The target is a DUF721 domain-containing protein from Bacteroidales.

Target sequence: MKRKKAEPIDNILARYLRHIGLETPLNQYRLINAWALVVGENIAKKTKDIYIKNQTLCVSLQSPALRSDLQMKRQTLIARLNATVGTQVIVDIHFT

Starting antibody Fv, numbered sequentially along each chain: VH: QVQLQESGAGLVKPSETLSLTCGVAGGSISGYFWSWIRQPPGKGLEWIGEINDNGYTIYNPSLKSRVTISVDTSKSQFSLKLSSVTAADTAVYYCARATSDNLLSVYFAYWGQGTLVTVSS VL: DIQMTQSPSILSASVGDRVTITCRASQSINGYLAWYQQKPGKAPTLVIYDASKLQSGVPSRFSGTESGTEFTLTISSLQPDDFATYYCQQSRAYPFTFGQGTKLEIK

In silico complex, binder last:
């Protein structure tokens, strides 16, 4: 479900989730869903598995050439994924 | 198509804060990264930093201690503040939109017209 | 920071000439390079992105190539509208950086 960043309801929901301890899982979910937006549909289709563990995004890719290309862009990927969520969710990416 | 326009004071005294606003028309501010880029007279271009519609910023480390970029999505504007300016900060300041179809490659197809800011005592 | 070094700084040429402008990156940038044209008093305009892809509306006489850390912008038959300053820009890593520029002048 798409949510507008600027809406007052989104801010209220974020504070409520923080209060009950669910903000971090929501932000991790949002970051994983941002993968396709950041890398584009073609790369997203070639992603076999994606999850977060210990502030590291773990990404399994179908193509060694694609993995090598994305490894060279790790800094940009980390920055843009976190920016799409609006907070620092990950500090590193591990490609397999 | 999307149009960007810089505005703000063209003359700033040393040690004060340079403040500019970029107005965005003809398109949505959401879903994009927005940059400030400057060019000292007769010299090359320097990327200052970027912001997206969530307010997340990434700054050039050379300016990070003095720069603040902010966004107001309700006004379709984003802004630049550069504190403690010196004559070295005299430049034409541009706002620009980064690409949207692939965030891995960053290039700027849309630029404002630029505004000269002079730092002079 | 990745440094982008352009050569030559100034290039004099005549209409109809084939011209080549070079940009060298201080480390591998994997084709994450754009070329811009800038005329006096105007904002830069995008010419080439991803090292070799032509921006919409740019004449086909413009082309870009890549070999290792060297990138070239070529204009196959120079037209009067092409006299300007050209900049390369990398987006491999933050901060994004530009070459110092190449001024293309009429001979």
């Amino acid at each position: 479900m798409k949510r507008k960043k600027a809406e007052p309801i989104d801010n209220i929901l974020a504070r409520y989730l923080r209060h009950i301890g669910l903000e971090t899982p929501l932000n991790q979910y949002r970051l994983i869903n941002a993968w396709a937006l950041v890398v584009g549909e073609n790369i997203a289709k070639k992603t076999k598995d994606i999850y977060i563990k210990n502030q590291t995004l773990c990404v399994s890719l179908q193509s060694p050439a694609l993995r090598s290309d994305l490894q060279m862009k790790r800094q940009t990927l980390i920055a843009r994924l976190n920016a799409t969520v609006g907070t620092q969710v990950i500090v590193d990416i591990h490609f397999t | 198509q999307v149009q960007l326009q810089e505005s703000g004071a063209g003359l700033v005294k040393p040690s004060e804060t340079l403040s500019l606003t970029c107005g965005v028309a003809g398109g949505s501010i959401s879903g994009y990264f927005w940059s400030w880029i400057r060019q000292p007279p007769g010299k090359g271009l320097e990327w200052i930093g970027e912001i997206n519609d969530n307010g997340y910023t990434i700054y050039n480390p050379s300016l990070k201690s003095r720069v603040t970029i902010s966004v107001d999505t309700s006004k379709s504007q984003f802004s630049l503040k550069l504190s403690s300016v010196t004559a070295a900060d005299t430049a034409v300041y541009y706002c620009a939109r980064a690409t949207s179809d692939n965030l891995l490659s960053v290039y700027f197809a849309y630029w404002g017209q630029g505004t000269l800011v002079t730092v002079s005592s | 920071d990745i440094q982008m070094t352009q050569s030559p700084s100034i290039l004099s040429a005549s209409v109809g000439d084939r011209v080549t402008i070079t940009c060298r990156a201080s480390q591998s940038i994997n084709g994450y390079l754009a070329w811009y044209q800038q005329k006096p008093g105007k904002a830069p305009t995008l010419v080439i992105y991803d090292a070799s892809k032509l921006q919409s509306g740019v004449p086909s006489r413009f082309s870009g190539t890549e070999s290792g850390t060297e990138f070239t912008l070529t204009i196959s038959s120079l037209q009067p509208d092409d006299f300007a300053t050209y900049y390369c820009q990398q987006s491999r890593a933050y901060p994004f950086t530009f070459g110092q520029g190449t001024k293309l002048e009429i001979k």

All structures and outcomes here come from computational prediction and scoring, and none has been confirmed by experiment.

## Step 1: light F96I

The CDR-L3 substitution light F96I ranked lower than the starting design, which remained the incumbent. The phenylalanine had only grazed target R80, yet with isoleucine the complex could not be modelled reliably. So faint a contact does not explain the result, though the ring may have supported the neighboring loops.

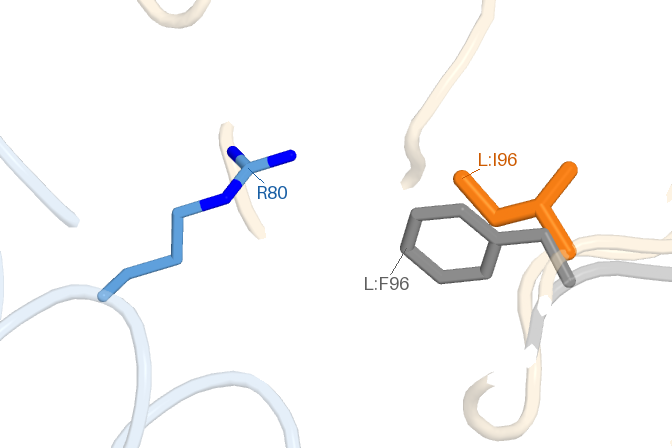
Light F96I beside target R80, with the old side chain in gray, the new one in orange and target residues in blue. Throughout, dashed lines are the polar contacts of just the one model drawn; only those that persist from model to model count as bonds in the text.

## Step 2: light Y94R

Light Y94R, in the same loop, was far inferior by the score. The tyrosine had rested against target T76 and A79 and hydrogen-bonded to R80 on the same helix, whereas the arginine variant found no dependable placement. Losing the ring and bringing a positive charge near target R80 could both have hurt.

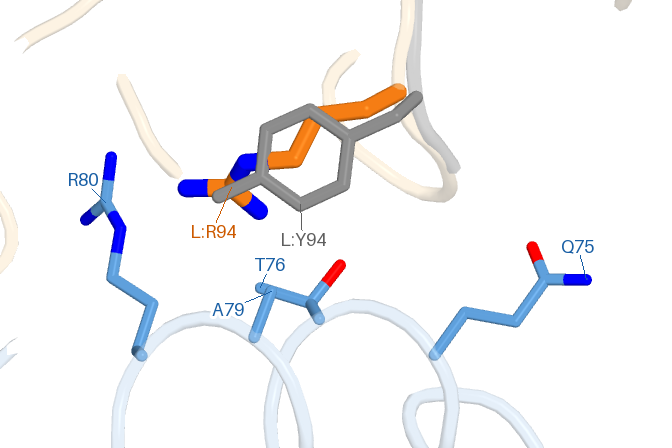
Light Y94R, laid onto the incumbent's pose, with target Q75, T76, A79 and R80.

## Step 3: light A93D

With light A93D, the design ranked far higher and became the incumbent. Like the alanine before it, this CDR-L3 aspartate only brushed target Q75 and T76. The visible gain was next door, where the backbone of light R92 formed a hydrogen bond to target T76. Aspartate may have settled the loop against the helix, and its negative charge may suit a surface carrying target K73 and R80.

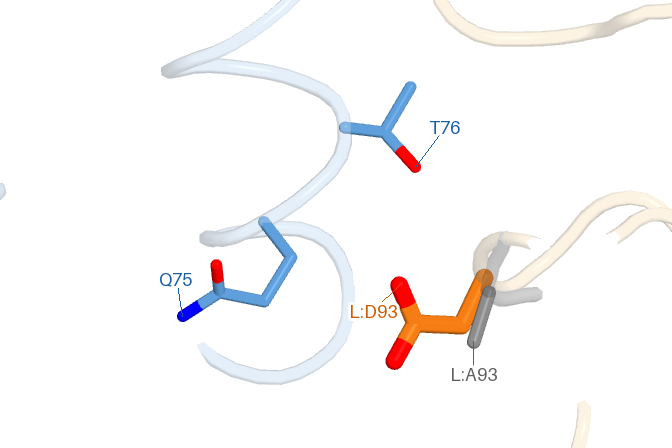
Light A93D next to target Q75 and T76.

## Step 4: heavy Y56N

Heavy Y56N, in CDR-H2, was computed to be strongly unfavorable. The tyrosine had lain across target N82 and A83 near the end of a helix, and G86 and T87 in the loop beyond. Asparagine gave no trustworthy model of the complex, probably because a small amide cannot cover so broad a patch.

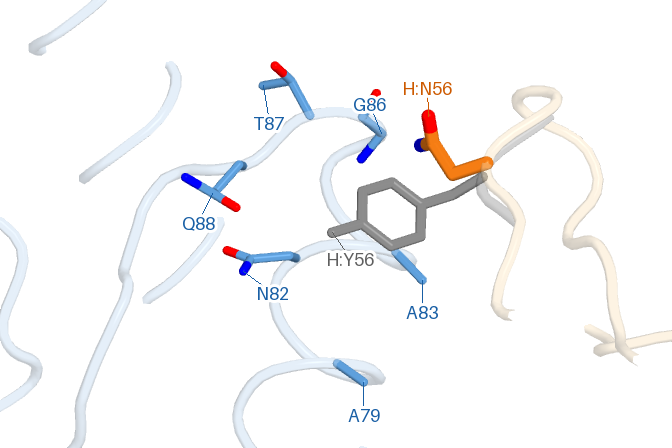
Heavy Y56N, superimposed on the incumbent's pose, with target A79, N82, A83, G86, T87 and Q88.

## Step 5: light Y94V

Light Y94V ranked far lower than the incumbent, and its position on the target was uncertain. Valine is hydrophobic, but it lacks both the ring that covered target T76 and A79 and the hydroxyl that could reach R80. Since a neutral replacement fared badly too, charge alone is unlikely to explain this position's preference for tyrosine.

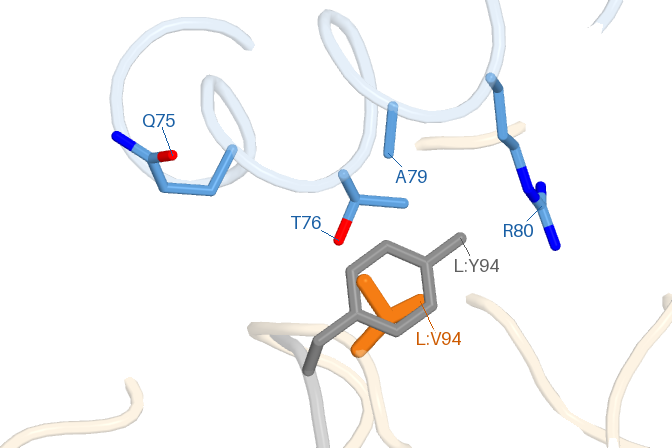
Light Y94V facing target Q75, T76, A79 and R80.

## Step 6: light D93N

Light D93N was inferior by the score, so aspartate stayed. The asparagine sat more closely against target Q75, and light R92 regained a hydrogen bond to the backbone of target M72 that the starting design had also made. These added contacts do not account for the decline. Asparagine is nearly the same shape as aspartate but neutral, like the original alanine, which suggests that the charge was the useful feature.

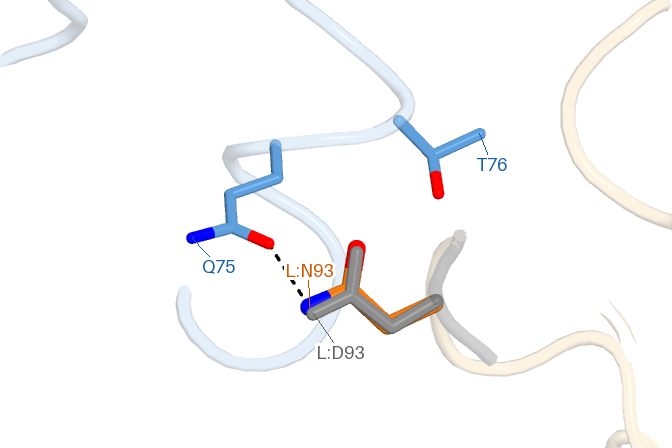
Light D93N alongside target Q75 and T76.

## Step 7: heavy I58F

In CDR-H2, heavy I58F was computed to be unfavorable. Both side chains leaned on target A79, so the contacts offer no clear cause. The larger ring reached no new partner and may have been harder to accommodate beside the helix.

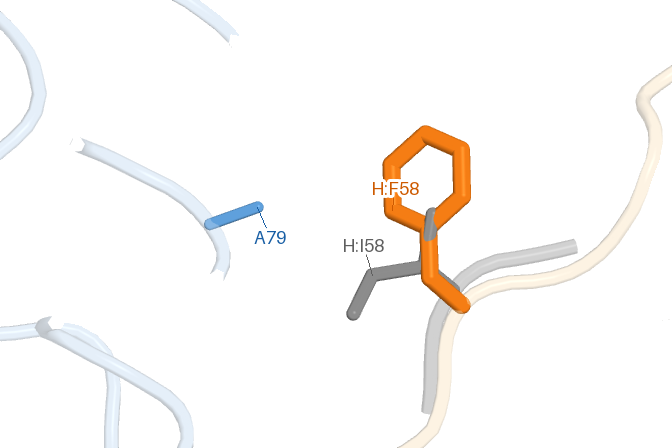
Heavy I58F near target A79.

## Step 8: heavy L103Y and light R92P

Made together, heavy L103Y and light R92P ranked much lower. In CDR-H3, the tyrosine kept leucine's packing and main-chain pairing with target V38, but it lay against target R80 without the earlier backbone hydrogen bond. In CDR-L3, the proline preserved the backbone bond to target T76 and added contact with K73.

Nearby, heavy L104 lost its contact with target V39 and its backbone bond to target K73, while light N30 came away from target M72. A bulkier ring or a stiffer backbone could have shifted the loops, but the two effects cannot be separated here.

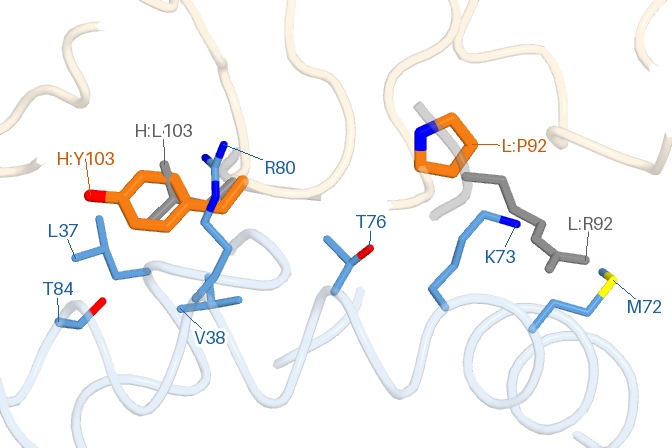
Heavy L103Y and light R92P among target L37, V38, M72, K73, T76, R80 and T84.

## Step 9: heavy L103V

Heavy L103V was markedly inferior by the score. Leucine had nestled against target V38 while its backbone hydrogen-bonded to target V38 and R80, and with valine no convincing arrangement emerged. Valine is shorter and branches closer to the main chain, so it may have compromised both the packing and the geometry of those bonds.

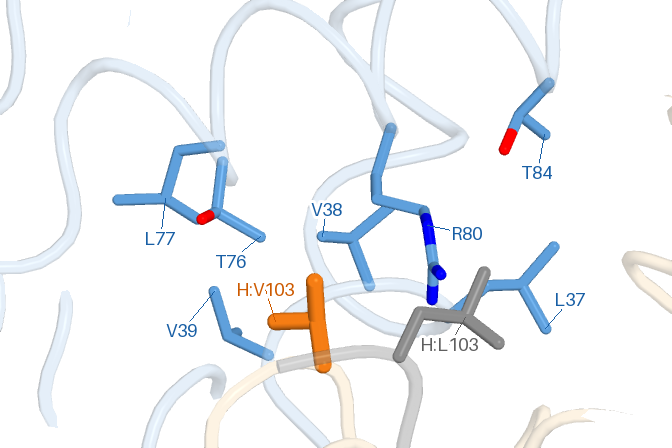
Heavy L103V, laid onto the incumbent's pose, with target L37, V38, V39, T76, L77, R80 and T84.

## Step 10: heavy N52Y

Heavy N52Y was computed to be favorable and joined light A93D in the incumbent. This CDR-H2 asparagine had touched target A83 and hydrogen-bonded to its backbone, whereas tyrosine rested on target T84. In CDR-H3, heavy L103 gained contact with target L37, and heavy L104 formed a main-chain hydrogen bond with target V38.

In exchange, heavy N54 lost contact with target G86, heavy Y56 with target N82, and heavy L104 with target V39. The ring seems to have reseated the heavy chain in a way that outweighed these losses.

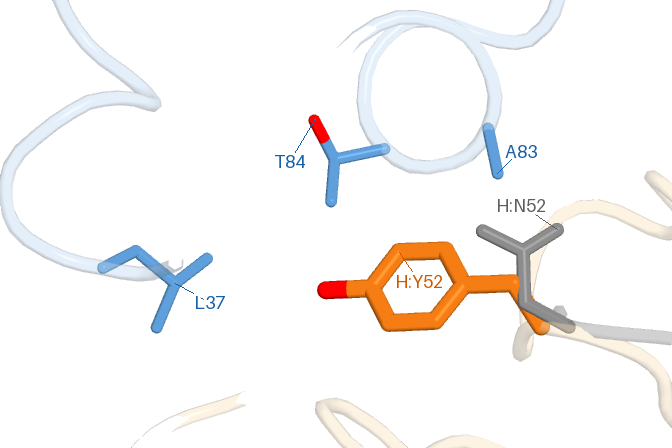
Heavy N52Y with target L37, A83 and T84.

## Step 11: heavy Y52A

Against the new incumbent, heavy Y52A ranked far lower. Alanine gave up the contact with target T84 and scarcely reached A83. Heavy N102 also parted from target V39, and heavy L103 lost its packing with target L37 and its backbone bond to R80. Contacts gained by heavy Y56 with target N82 and by heavy L104 with target L70 did not compensate. This fits the idea that the ring helped position CDR-H3.

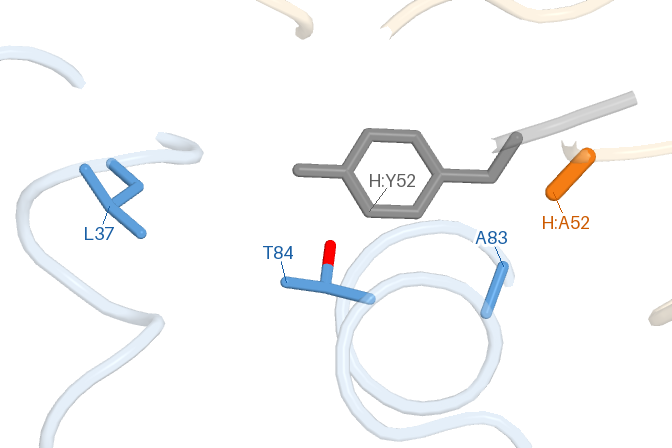
Heavy Y52A near target L37, A83 and T84.

## Step 12: heavy D53H

Heavy D53H ranked about level with the incumbent and was not kept. The aspartate had made only glancing contact with target R3, and histidine had no consistent partner. This CDR-H2 side chain appears to contribute little to the interface.

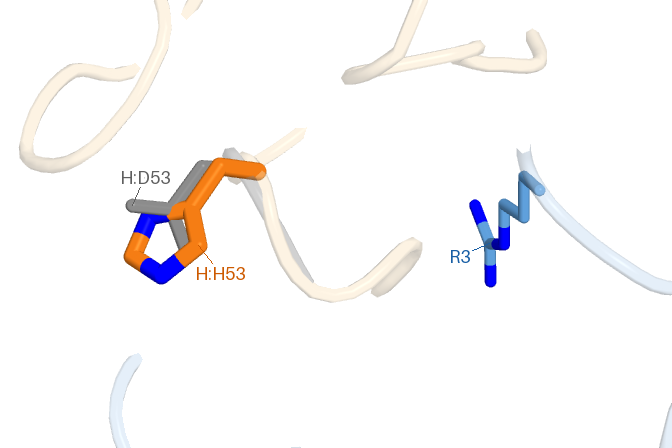
Heavy D53H and target R3.

## Step 13: heavy N102I and heavy A109G

The CDR-H3 pair heavy N102I and heavy A109G was superior by the score, and both were carried forward. Isoleucine kept asparagine's contact with target V39 and extended it to G40, where a helix gives way to a loop. Heavy position 109 had no persistent target contact as either alanine or glycine. A nonpolar side chain against target V39 is a plausible source of the gain, but glycine could have altered the loop's shape, and neither substitution was tried alone.

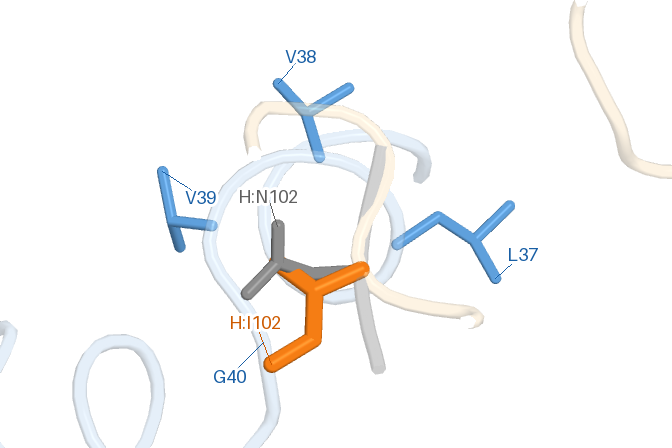
Heavy N102I beside target L37, V38, V39 and G40.

## Step 14: heavy Y52T

Heavy Y52T was computed to be highly unfavorable. Where tyrosine had lain against target T84, threonine left the binding mode unresolved. It retains a hydroxyl but on a much shorter side chain, so that group alone seems no substitute for the ring's reach.

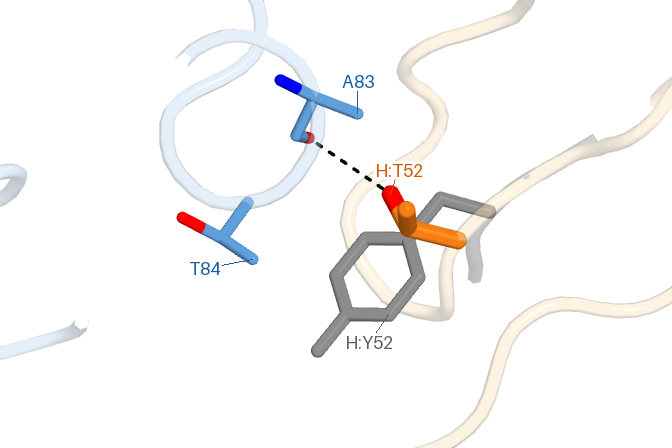
Heavy Y52T next to target A83 and T84.

## Step 15: heavy F33M and light Y32H

Combining heavy F33M with light Y32H gave a design far inferior by the score. In CDR-H1, the phenylalanine had pressed against target R80 and A83. In CDR-L1, the tyrosine had hydrogen-bonded to target D69 and lain along K73. Large aromatic rings pack well against the long side chains of arginine and lysine, and flexible methionine or smaller histidine may do so less well. The variant yielded no reliable structure, and either substitution, or both, could be responsible.

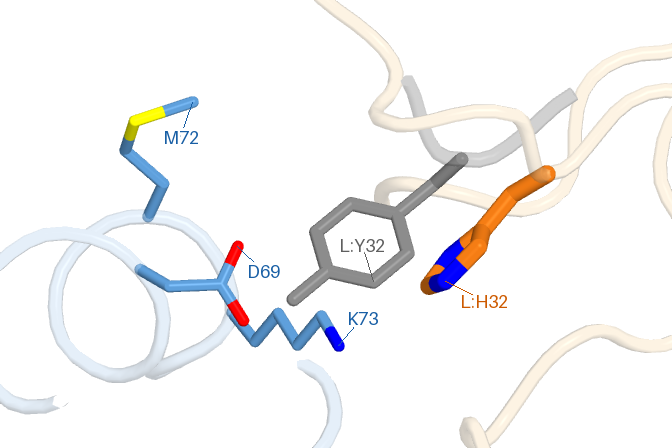
Light Y32H with target D69, M72 and K73.

## Step 16: heavy Y52L

Heavy Y52L ranked far below the incumbent. Leucine offers hydrophobic bulk in place of the ring that met target T84, but the antibody could not be placed with confidence. Hydrophobicity alone was apparently insufficient, and tyrosine's length or flat shape may matter as well.

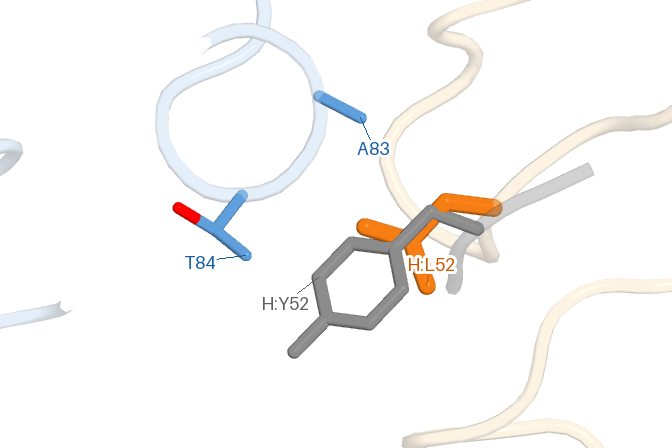
Heavy Y52L facing target A83 and T84.

## Step 17: heavy Y52N

Heavy Y52N, a return to the starting residue, was computed to be strongly unfavorable. Without the ring on target T84, the prediction settled on no clear arrangement, although asparagine had bonded to the backbone of target A83 in earlier designs. The loss was larger than the gain in step 10. The contacts do not show why, but the altered CDR-H3 may have depended more on the tyrosine.

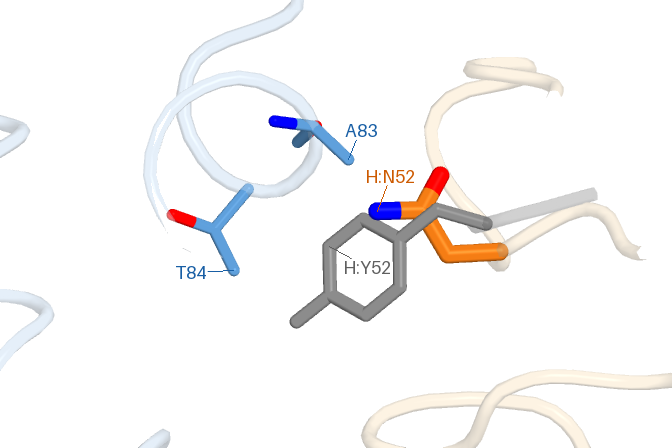
Heavy Y52N, superimposed on the incumbent's pose, with target A83 and T84.

## The final design

The best design overall was the incumbent from step 13, carrying light A93D and heavy N52Y, N102I and A109G. It ranked far higher than the start, and its interface was predicted with confidence.

Final sequence: VH: QVQLQESGAGLVKPSETLSLTCGVAGGSISGYFWSWIRQPPGKGLEWIGEIYDNGYTIYNPSLKSRVTISVDTSKSQFSLKLSSVTAADTAVYYCARATSDILLSVYFGYWGQGTLVTVSS VL: DIQMTQSPSILSASVGDRVTITCRASQSINGYLAWYQQKPGKAPTLVIYDASKLQSGVPSRFSGTESGTEFTLTISSLQPDDFATYYCQQSRDYPFTFGQGTKLEIK

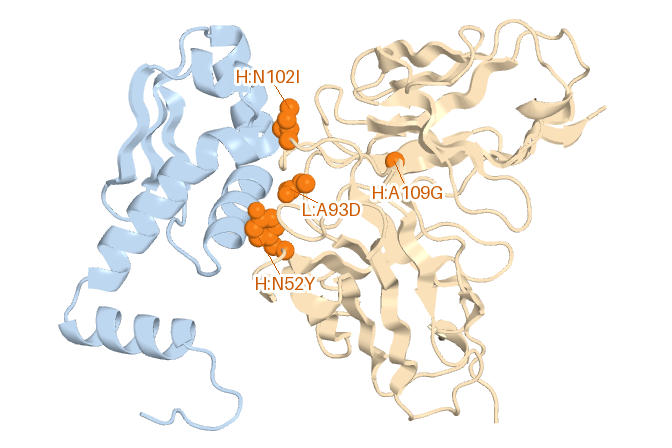
The whole final complex, with the target in pale blue, the binder in pale orange and side chains that differ from the start as orange spheres.

## What this target wants

The predictions favor aromatic side chains along the target's helical surface and the loop after it: tyrosine at light 94 against target T76, A79 and R80, at heavy 52 against target T84, and at heavy 56 across target A83, G86 and T87. Heavy F33 and light Y32 also look worth keeping, though they were only changed together. Polar contacts accompany these rings, including a salt bridge from heavy E50 to target R80 and a hydrogen bond from light N30 to target D69, neither of which was tested by substitution.

Against target L37 to G40, the models favor a hydrophobic CDR-H3 tip, with heavy I102, L103 and L104 supplying packing and the leucines' backbones forming hydrogen bonds. At the edges, they prefer aspartate at light 93 and isoleucine over phenylalanine at heavy 58.

The changes predicted to be worth avoiding are replacing the rings at heavy 52, heavy 56, light 94 or light 96 with nonaromatic residues, shortening heavy L103, neutralizing light D93, and combining heavy L103Y with light R92P.